User: The target is the flagellar protein FlbD from Chlamydiia, possibly just one domain of it, and the binder is a nanobody.

Target sequence: MIRLTKFTGEEFFLNPDTVKSIEDVGDTVLTLVTGERLLIQESPEKFRKMFIAYKKELYMSALVSPDVPNMMAVQAGHGESNGH

Starting nanobody: DVQLVESGGGLVQAGGSLRVSCAASGRNARFLIMGWFRQAPGKEREFVAAIDVQLGTTYYADSVKGRFTISRDSAKNTVYLQMNSLKPEDTAVYYCAAGYGTRPGRPDLRDLYDYWGQGTQVTVSS

Modelled complex:
Amino acid sequence: MIRLTKFTGEEFFLNPDTVKSIEDVGDTVLTLVTGERLLIQESPEKFRKMFIAYKKELYMSALVSPDVPNMMAVQAGHGESNGH
Amino acid sequence: DVQLVESGGGLVQAGGSLRVSCAASGRNARFLIMGWFRQAPGKEREFVAAIDVQLGTTYYADSVKGRFTISRDSAKNTVYLQMNSLKPEDTAVYYCAAGYGTRPGRPDLRDLYDYWGQGTQVTVSS
């Protein structure tokens, strides 16, 4: 989950994997895979950085977990290569 | 800081026409959806029409389809509702509404609309 800000200033949490696209059309428009669209205060570049940071945090957590090897680990030593 | 101001309401005879307008102003008056709801005395507020500001798609309640036309002047950030073939049952306070989000096929959801105008009275006499 990442924290975003609606155009009203209200904060909300979003699963960034539900995002289909993000556009700057004078304002930032977020399009979800459901077809829902909303205006947010964060720029597309800031969202991109937040999404990358979110993914990096997940991989770092999985790398320090001895029971659940992560598919994005540099070494895929478990024959699974991913988190499926 | 966002204001929606309706105008153009009034008294009109059944079968007549009226155009109401809604001017949006303020720092964050850039929306994804703008529309009209109405409320008759003793009834719940009901959806009338909406326009997707970016796609230009228009939506209408079944009760007004074919009689009412929603349009937008992009230069003035103003939305209009042209009401033709008016009936006494169209008598209501007409509220302009605007929002920062959309949901496919559900322009009637009041939660999509973040700002509401004060309303303009439309009275259709028989």
């Amino acid at each position: 989950m990442i924290r975003l800000t609606k155009f009203t200033g209200e904060e909300f949490f979003l699963n960034p994997d539900t995002v289909k696209s993000i556009e700057d059309v004078g304002d930032t428009v977020l399009t979800l895979v459901t077809g829902e669209r909303l205006l947010i205060q964060e720029s597309p570049e800031k969202f991109r950085k937040m999404f990358i940071a979110y993914k990096k945090e997940l991989y770092m957590s999985a790398l320090v977990s001895p029971d659940v090897p992560n598919m994005m680990a540099v070494q895929a030593g478990h024959g699974e290569s991913n988190g499926h | 800081d966002v204001q929606l101001v309706e105008s153009g309401g009034g008294l009109v005879q059944a079968g007549g026409s009226l155009r109401v307008s809604c001017a949006a102003s303020g720092r964050n008056a850039r929306f994804l959806i703008m529309g009209w709801f109405r409320q008759a005395p003793g009834k719940e507020r009901e959806f009338v029409a909406a326009i997707d500001v970016q796609l230009g798609t228009t939506y209408y309640a079944d009760s007004v389809k074919g009689r009412f036309t929603i349009s937008r002047d992009s230069a003035k950030n103003t939305v209009y509702l042209q009401m033709n073939s008016l009936k006494p049952e169209d008598t209501a306070v007409y509220y302009c509404a605007a929002g920062y989000g959309t949901r496919p096929g559900r322009p009637d959801l009041r939660d999509l609309y973040d700002y509401w105008g004060q309303g303009t009275q439309v009275t259709v006499s028989s």

Where is the site?

Model: It spans the target's strand residues Glu23, Val29 and Gly35 through Leu39, plus loop residues Phe7, Thr8, Val25, Asp27 and Thr34. Numbering is sequential along each chain, not by an antibody scheme. All structures and binding outcomes here are predictions, with no measurements behind them. Each mutant is built on and compared with the incumbent, the best design so far.

User: Briefly: L55F/R110E and binding?

Model: The pair is predicted to improve it, and this mutant becomes the incumbent. In CDR2, Phe55 lies against the target's Arg37, as Leu55 does, and an aromatic ring may suit arginine's flat, charged end better. Position 110 in CDR3 has no steady target contact with either charge. Neither change can be credited alone.

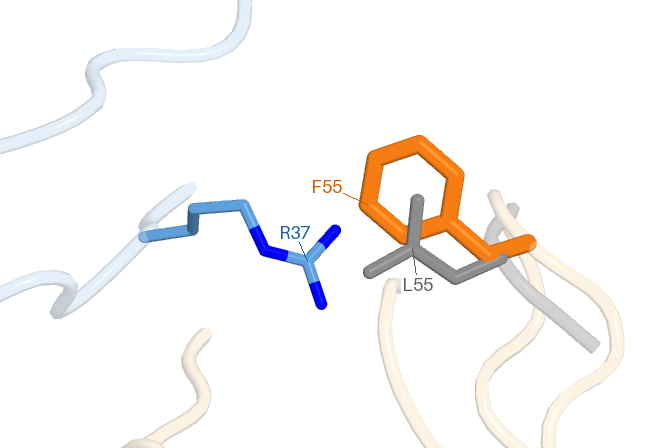
L55F beside the target's Arg37, with the old side chain gray, the new one orange and target residues blue. Throughout, dashed lines are the polar contacts of just the one model drawn; the text follows the consensus of the predictions, so the two can differ.

User: What is the net effect of R30M/L32M?

Model: A large predicted loss, with no reliable binding pose. In the incumbent's CDR1, Arg30 forms a salt bridge with the target's Asp27, while Leu32 nestles against its Val29, Arg37, Leu38 and Leu39. Methionine cannot supply the charge at 30 and may fit less snugly than branched leucine at 32.

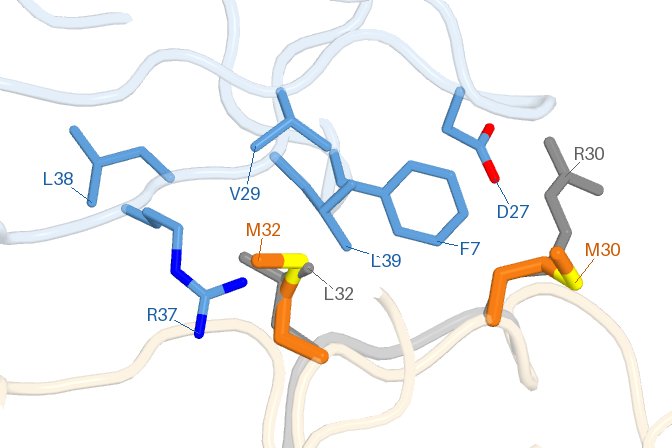
R30M/L32M with the target's Phe7, Asp27, Val29, Arg37, Leu38 and Leu39.

User: Does N28D/F31L tend to improve or spoil binding?

Model: It is predicted to spoil it badly, leaving the pose uncertain. In the incumbent's CDR1, Asn28 rests on the target's Phe7 and hydrogen-bonds to its backbone, and Phe31 only grazes the target's Leu39. Aspartate lacks asparagine's hydrogen-bond donor, and leucine removes a ring that may support the loop. Either could be responsible.

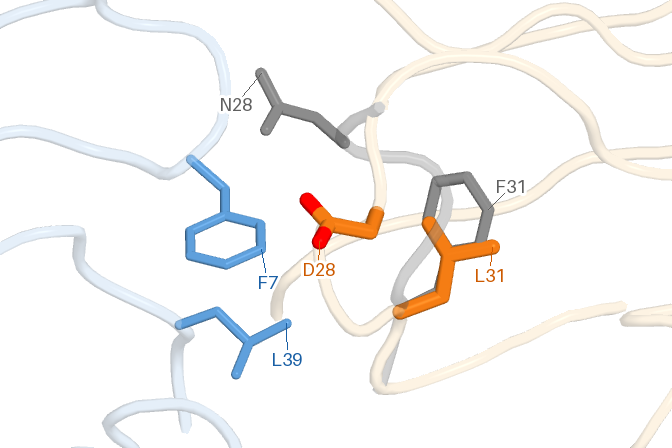
N28D/F31L laid onto the earlier design's pose, with the target's Phe7 and Leu39.

User: How does Y115K affect the favourability of binding?

Model: It is about the same in the prediction, so the incumbent stays. Tyr115 in CDR3 just brushes the target's Thr8, whereas lysine makes no steady contact. The binder's Asp114 also loses its contact with Thr8, suggesting that this edge contributes little.

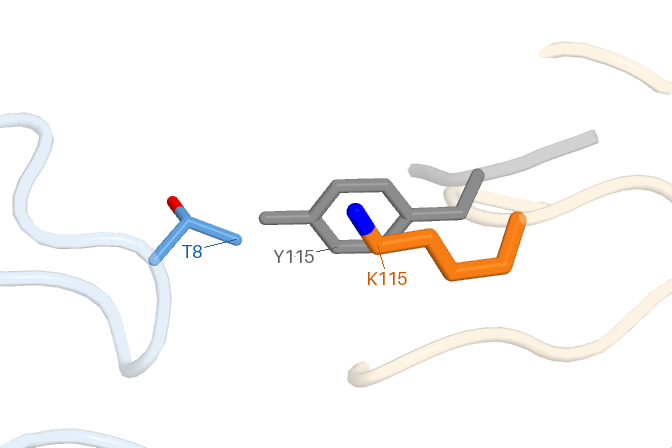
Y115K near the target's Thr8.

User: Is N28R/T102N deleterious?

Model: Yes, severely so in the prediction, and no convincing pose emerges. The incumbent's Thr102, in CDR3, pairs backbone to backbone with the target's Arg37 and forms a further hydrogen bond to it. Asparagine favours this extended shape less than threonine does, while a long, charged Arg28 may sit poorly by the target's Phe7. The two effects cannot be separated.

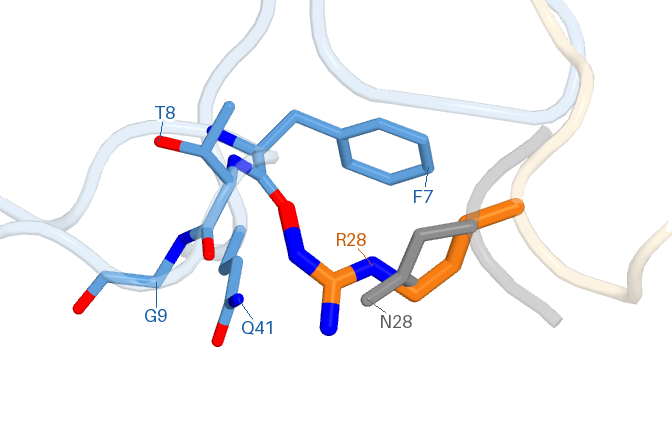
N28R with the target's Phe7, Thr8, Gly9 and Gln41.

User: Good or bad for binding: D114N?

Model: Neither, by the prediction, and it is not kept. Asp114 in CDR3 leans on the target's Thr8, and asparagine makes only glancing contact. Neither the charge nor that packing seems important.

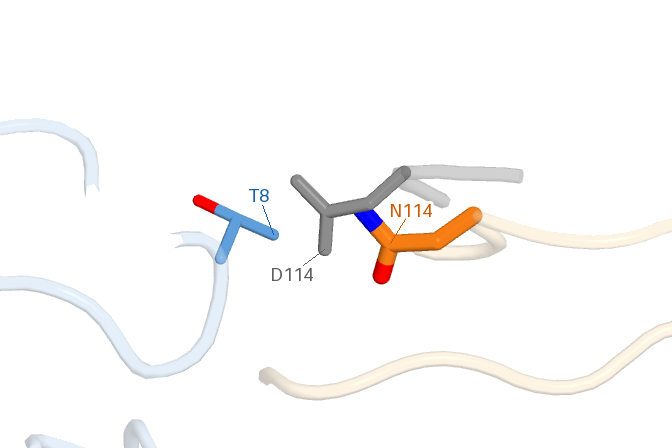
D114N beside the target's Thr8.

User: Briefly: N28G and binding?

Model: No appreciable predicted effect, so the incumbent stands. Glycine gives up both the packing against the target's Phe7 and the hydrogen bond to its backbone. Asn28 therefore looks dispensable. The earlier losses involving this position probably reflect the accompanying changes or the introduction of a charge.

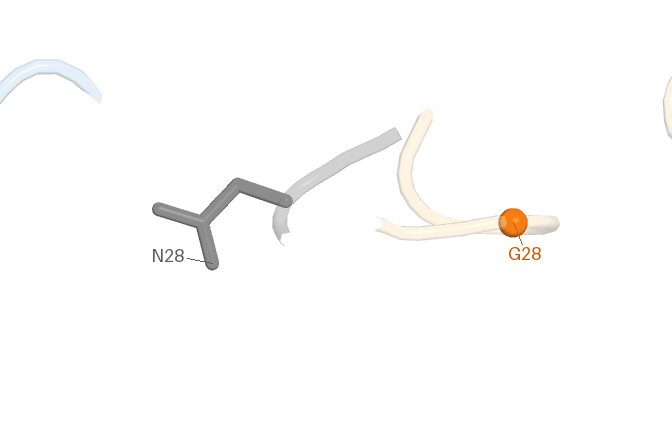
N28G with the old binder laid onto the new pose, and no target residue close enough to draw.

User: What is the net effect of Q54D?

Model: A clear loss in predicted binding. Gln54 in CDR2 hydrogen-bonds to the target's Glu23 and Arg37. Aspartate gains a salt bridge with Arg37 but loses the link to Glu23, and the binder's Thr102 loses its additional hydrogen bond to Arg37. The binder's Asp52 already pairs with that arginine in the starting design, so another acid may add little while repelling Glu23. A neutral amide can serve both charges.

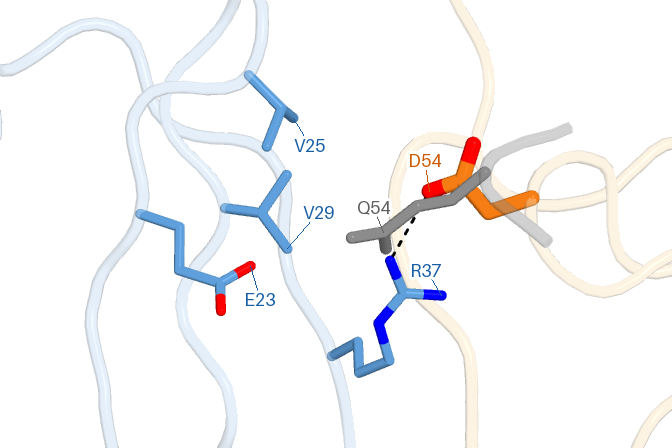
Q54D among the target's Glu23, Val25, Val29 and Arg37.

User: Does N28L/G101A tend to improve or spoil binding?

Model: It is predicted to improve it, and both changes join the incumbent. Leu28 keeps the packing against the target's Phe7 without the hydrogen bond. In CDR3, Gly101 scarcely reaches the target's Arg37 and Leu38, whereas alanine packs against Leu38, perhaps filling a gap and stiffening the loop. The binder's Asp114 loses its contact with the target's Thr8. Both new side chains put nonpolar surface against nonpolar partners, though their shares of the gain are unknown.

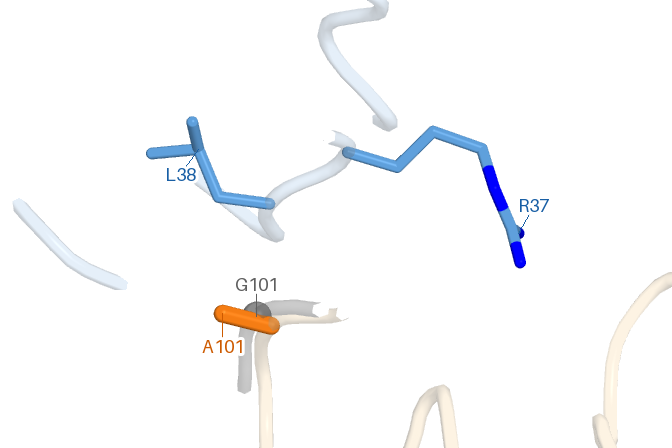
G101A with the target's Arg37 and Leu38.

User: How does L32N/Y100E affect the favourability of binding?

Model: It drops sharply in the prediction, with no dependable pose. The incumbent's Leu32 covers the patch around the target's Val29, Leu38 and Leu39. Its Tyr100, in CDR3, lies against the target's Phe7, Thr8 and Leu39 and pairs with Leu39 through the backbone. Burying an amide and an acid on these largely hydrophobic surfaces would probably be costly.

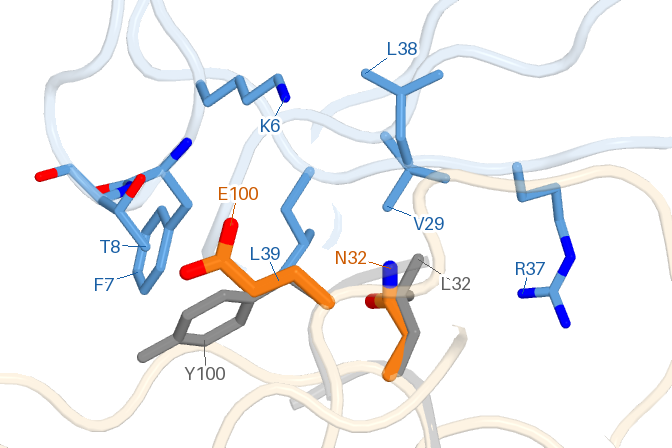
L32N/Y100E laid onto the earlier design's pose, with the target's Lys6, Phe7, Thr8, Val29, Arg37, Leu38 and Leu39.

User: Is F31I deleterious?

Model: Yes, strongly, according to the prediction, and the pose becomes unreliable. Phe31 hardly touches the target's Leu39, so direct contacts do not explain this. The ring may shape CDR1 and position its neighbours Arg30 and Leu32, a job that hydrophobicity alone cannot do. That would also fit the loss with N28D/F31L.

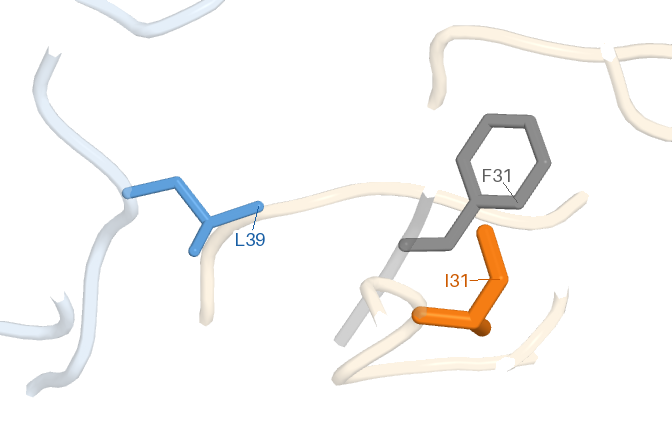
F31I near the target's Leu39.

User: Good or bad for binding: F31N/L32A?

Model: Very bad in the prediction, again without a trustworthy pose. Alanine is probably too short to replace Leu32 against the target's Val29, Arg37, Leu38 and Leu39. But the ring at 31 goes too, and that might suffice, so this says little about Leu32 alone.

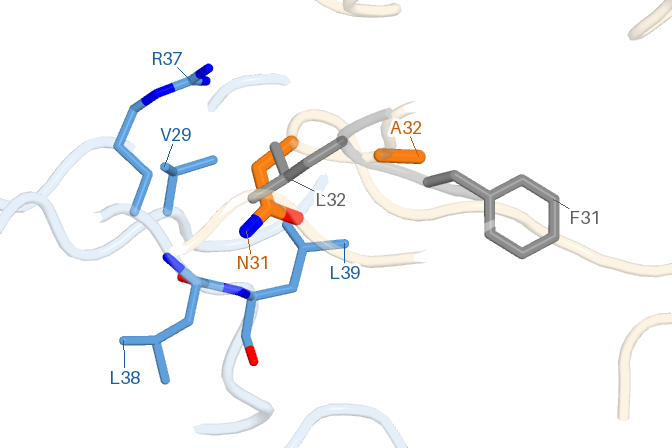
F31N/L32A laid onto the earlier design's pose, with the target's Val29, Arg37, Leu38 and Leu39.

User: Briefly: Y115V and binding?

Model: It improves predicted binding, and Val115 is carried forward. Neither this incumbent's Tyr115 nor the valine touches the target steadily, so the contacts offer no explanation. Valine might settle the base of CDR3. Simply removing tyrosine may not be enough, since lysine is neutral on an earlier incumbent.

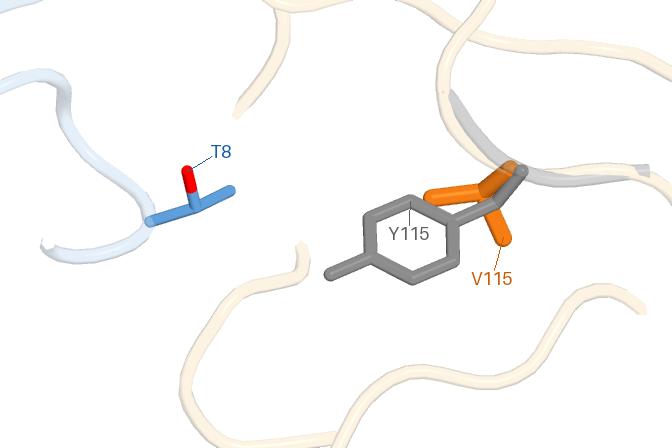
Y115V with the target's Thr8.

User: What is the net effect of R30S/Y100L?

Model: A large net loss in predicted binding. The binder's Arg30 packs against the target's Phe7 and Asp27 and forms a salt bridge with the latter, while serine offers only a hydrogen bond to Asp27. Leu100 keeps tyrosine's partners, the target's Phe7, Thr8 and Leu39, and the backbone pairing. The lost charge pair is a plausible cause, but leucine may also cover those partners less well than a ring.

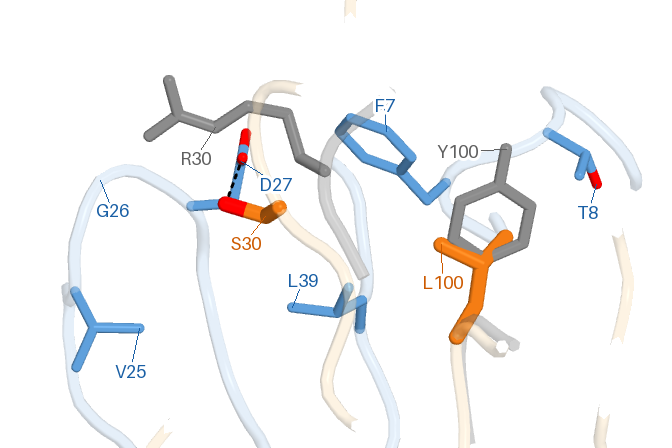
R30S/Y100L with the target's Phe7, Thr8, Val25, Gly26, Asp27 and Leu39.

User: Does L32T/T102Y tend to improve or spoil binding?

Model: It is predicted to spoil it severely, and no firm pose is found. Threonine is smaller and more polar than Leu32, probably a poor match for the target's Val29, Leu38 and Leu39. Bulky tyrosine may crowd the spot where the binder's Thr102 hydrogen-bonds to the target's Arg37. Either or both could be to blame.

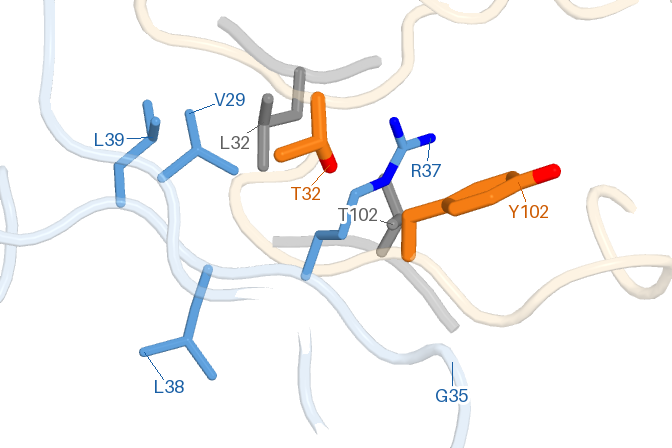
L32T/T102Y with the target's Val29, Gly35, Arg37, Leu38 and Leu39.

User: How does T102E/P104L affect the favourability of binding?

Model: It falls steeply in the prediction. Glu102 keeps the backbone pairing with the target's Arg37 and trades threonine's additional hydrogen bond for a salt bridge. In CDR3, Pro104 rests on the target's Gly35 and Glu36, but leucine reaches only Gly35 and may loosen the loop. As with Q54D, a new salt bridge to Arg37 does not guarantee a gain, though here the lost proline could be the cause.

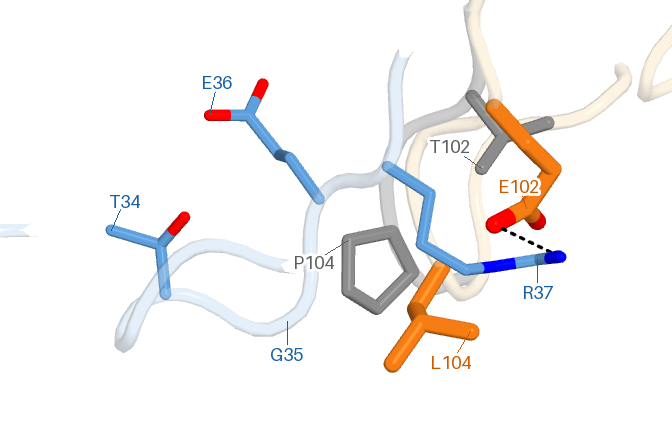
T102E/P104L with the target's Thr34, Gly35, Glu36 and Arg37.

User: Which design comes out best?

Model: The one carrying N28L/L55F/G101A/R110E/Y115V. Its predicted binding is far better than the starting design's, and its interface is modelled with confidence.

Final nanobody: DVQLVESGGGLVQAGGSLRVSCAASGRLARFLIMGWFRQAPGKEREFVAAIDVQFGTTYYADSVKGRFTISRDSAKNTVYLQMNSLKPEDTAVYYCAAGYATRPGRPDLEDLYDVWGQGTQVTVSS

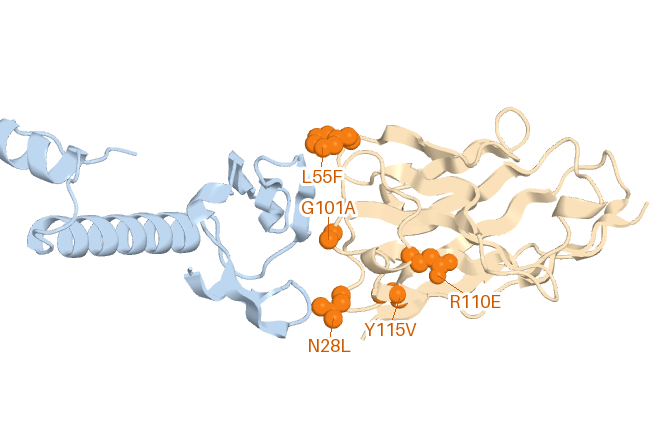
The whole final complex, with the target pale blue, the binder pale orange and the side chains that differ from the start as orange spheres.

User: What does this target want from a binder?

Model: The predictions favour a CDR3 that pairs with the target's strand, Tyr100 to its Leu39 and Thr102 to its Arg37, through their backbones. Around that, they favour nonpolar packing: the binder's Leu32 on the patch by the target's Val29 and Leu39, a ring at 100 and leucine at 28 against its Phe7, alanine at 101 against its Leu38, and proline at 104 over its Gly35 and Glu36.

The favoured design also meets the target's charges. The binder's Arg30 pairs with Asp27 and its Arg103 with Glu36, while its Asp52, Gln54 and Phe55 surround Arg37, with the neutral Gln54 also reaching Glu23. Phenylalanine at binder position 31 and valine at 115 are preferred despite little or no target contact.

The predictions argue most directly against replacing the ring at 31 or putting an acid at 54. Every mutant that alters binder position 30, 32, 100, 102 or 104 also fares far worse, but always with a second change, so those preferences are less certain. They suggest avoiding small or polar side chains on the hydrophobic patch, and not trading well-placed hydrogen bonds for extra salt bridges to Arg37.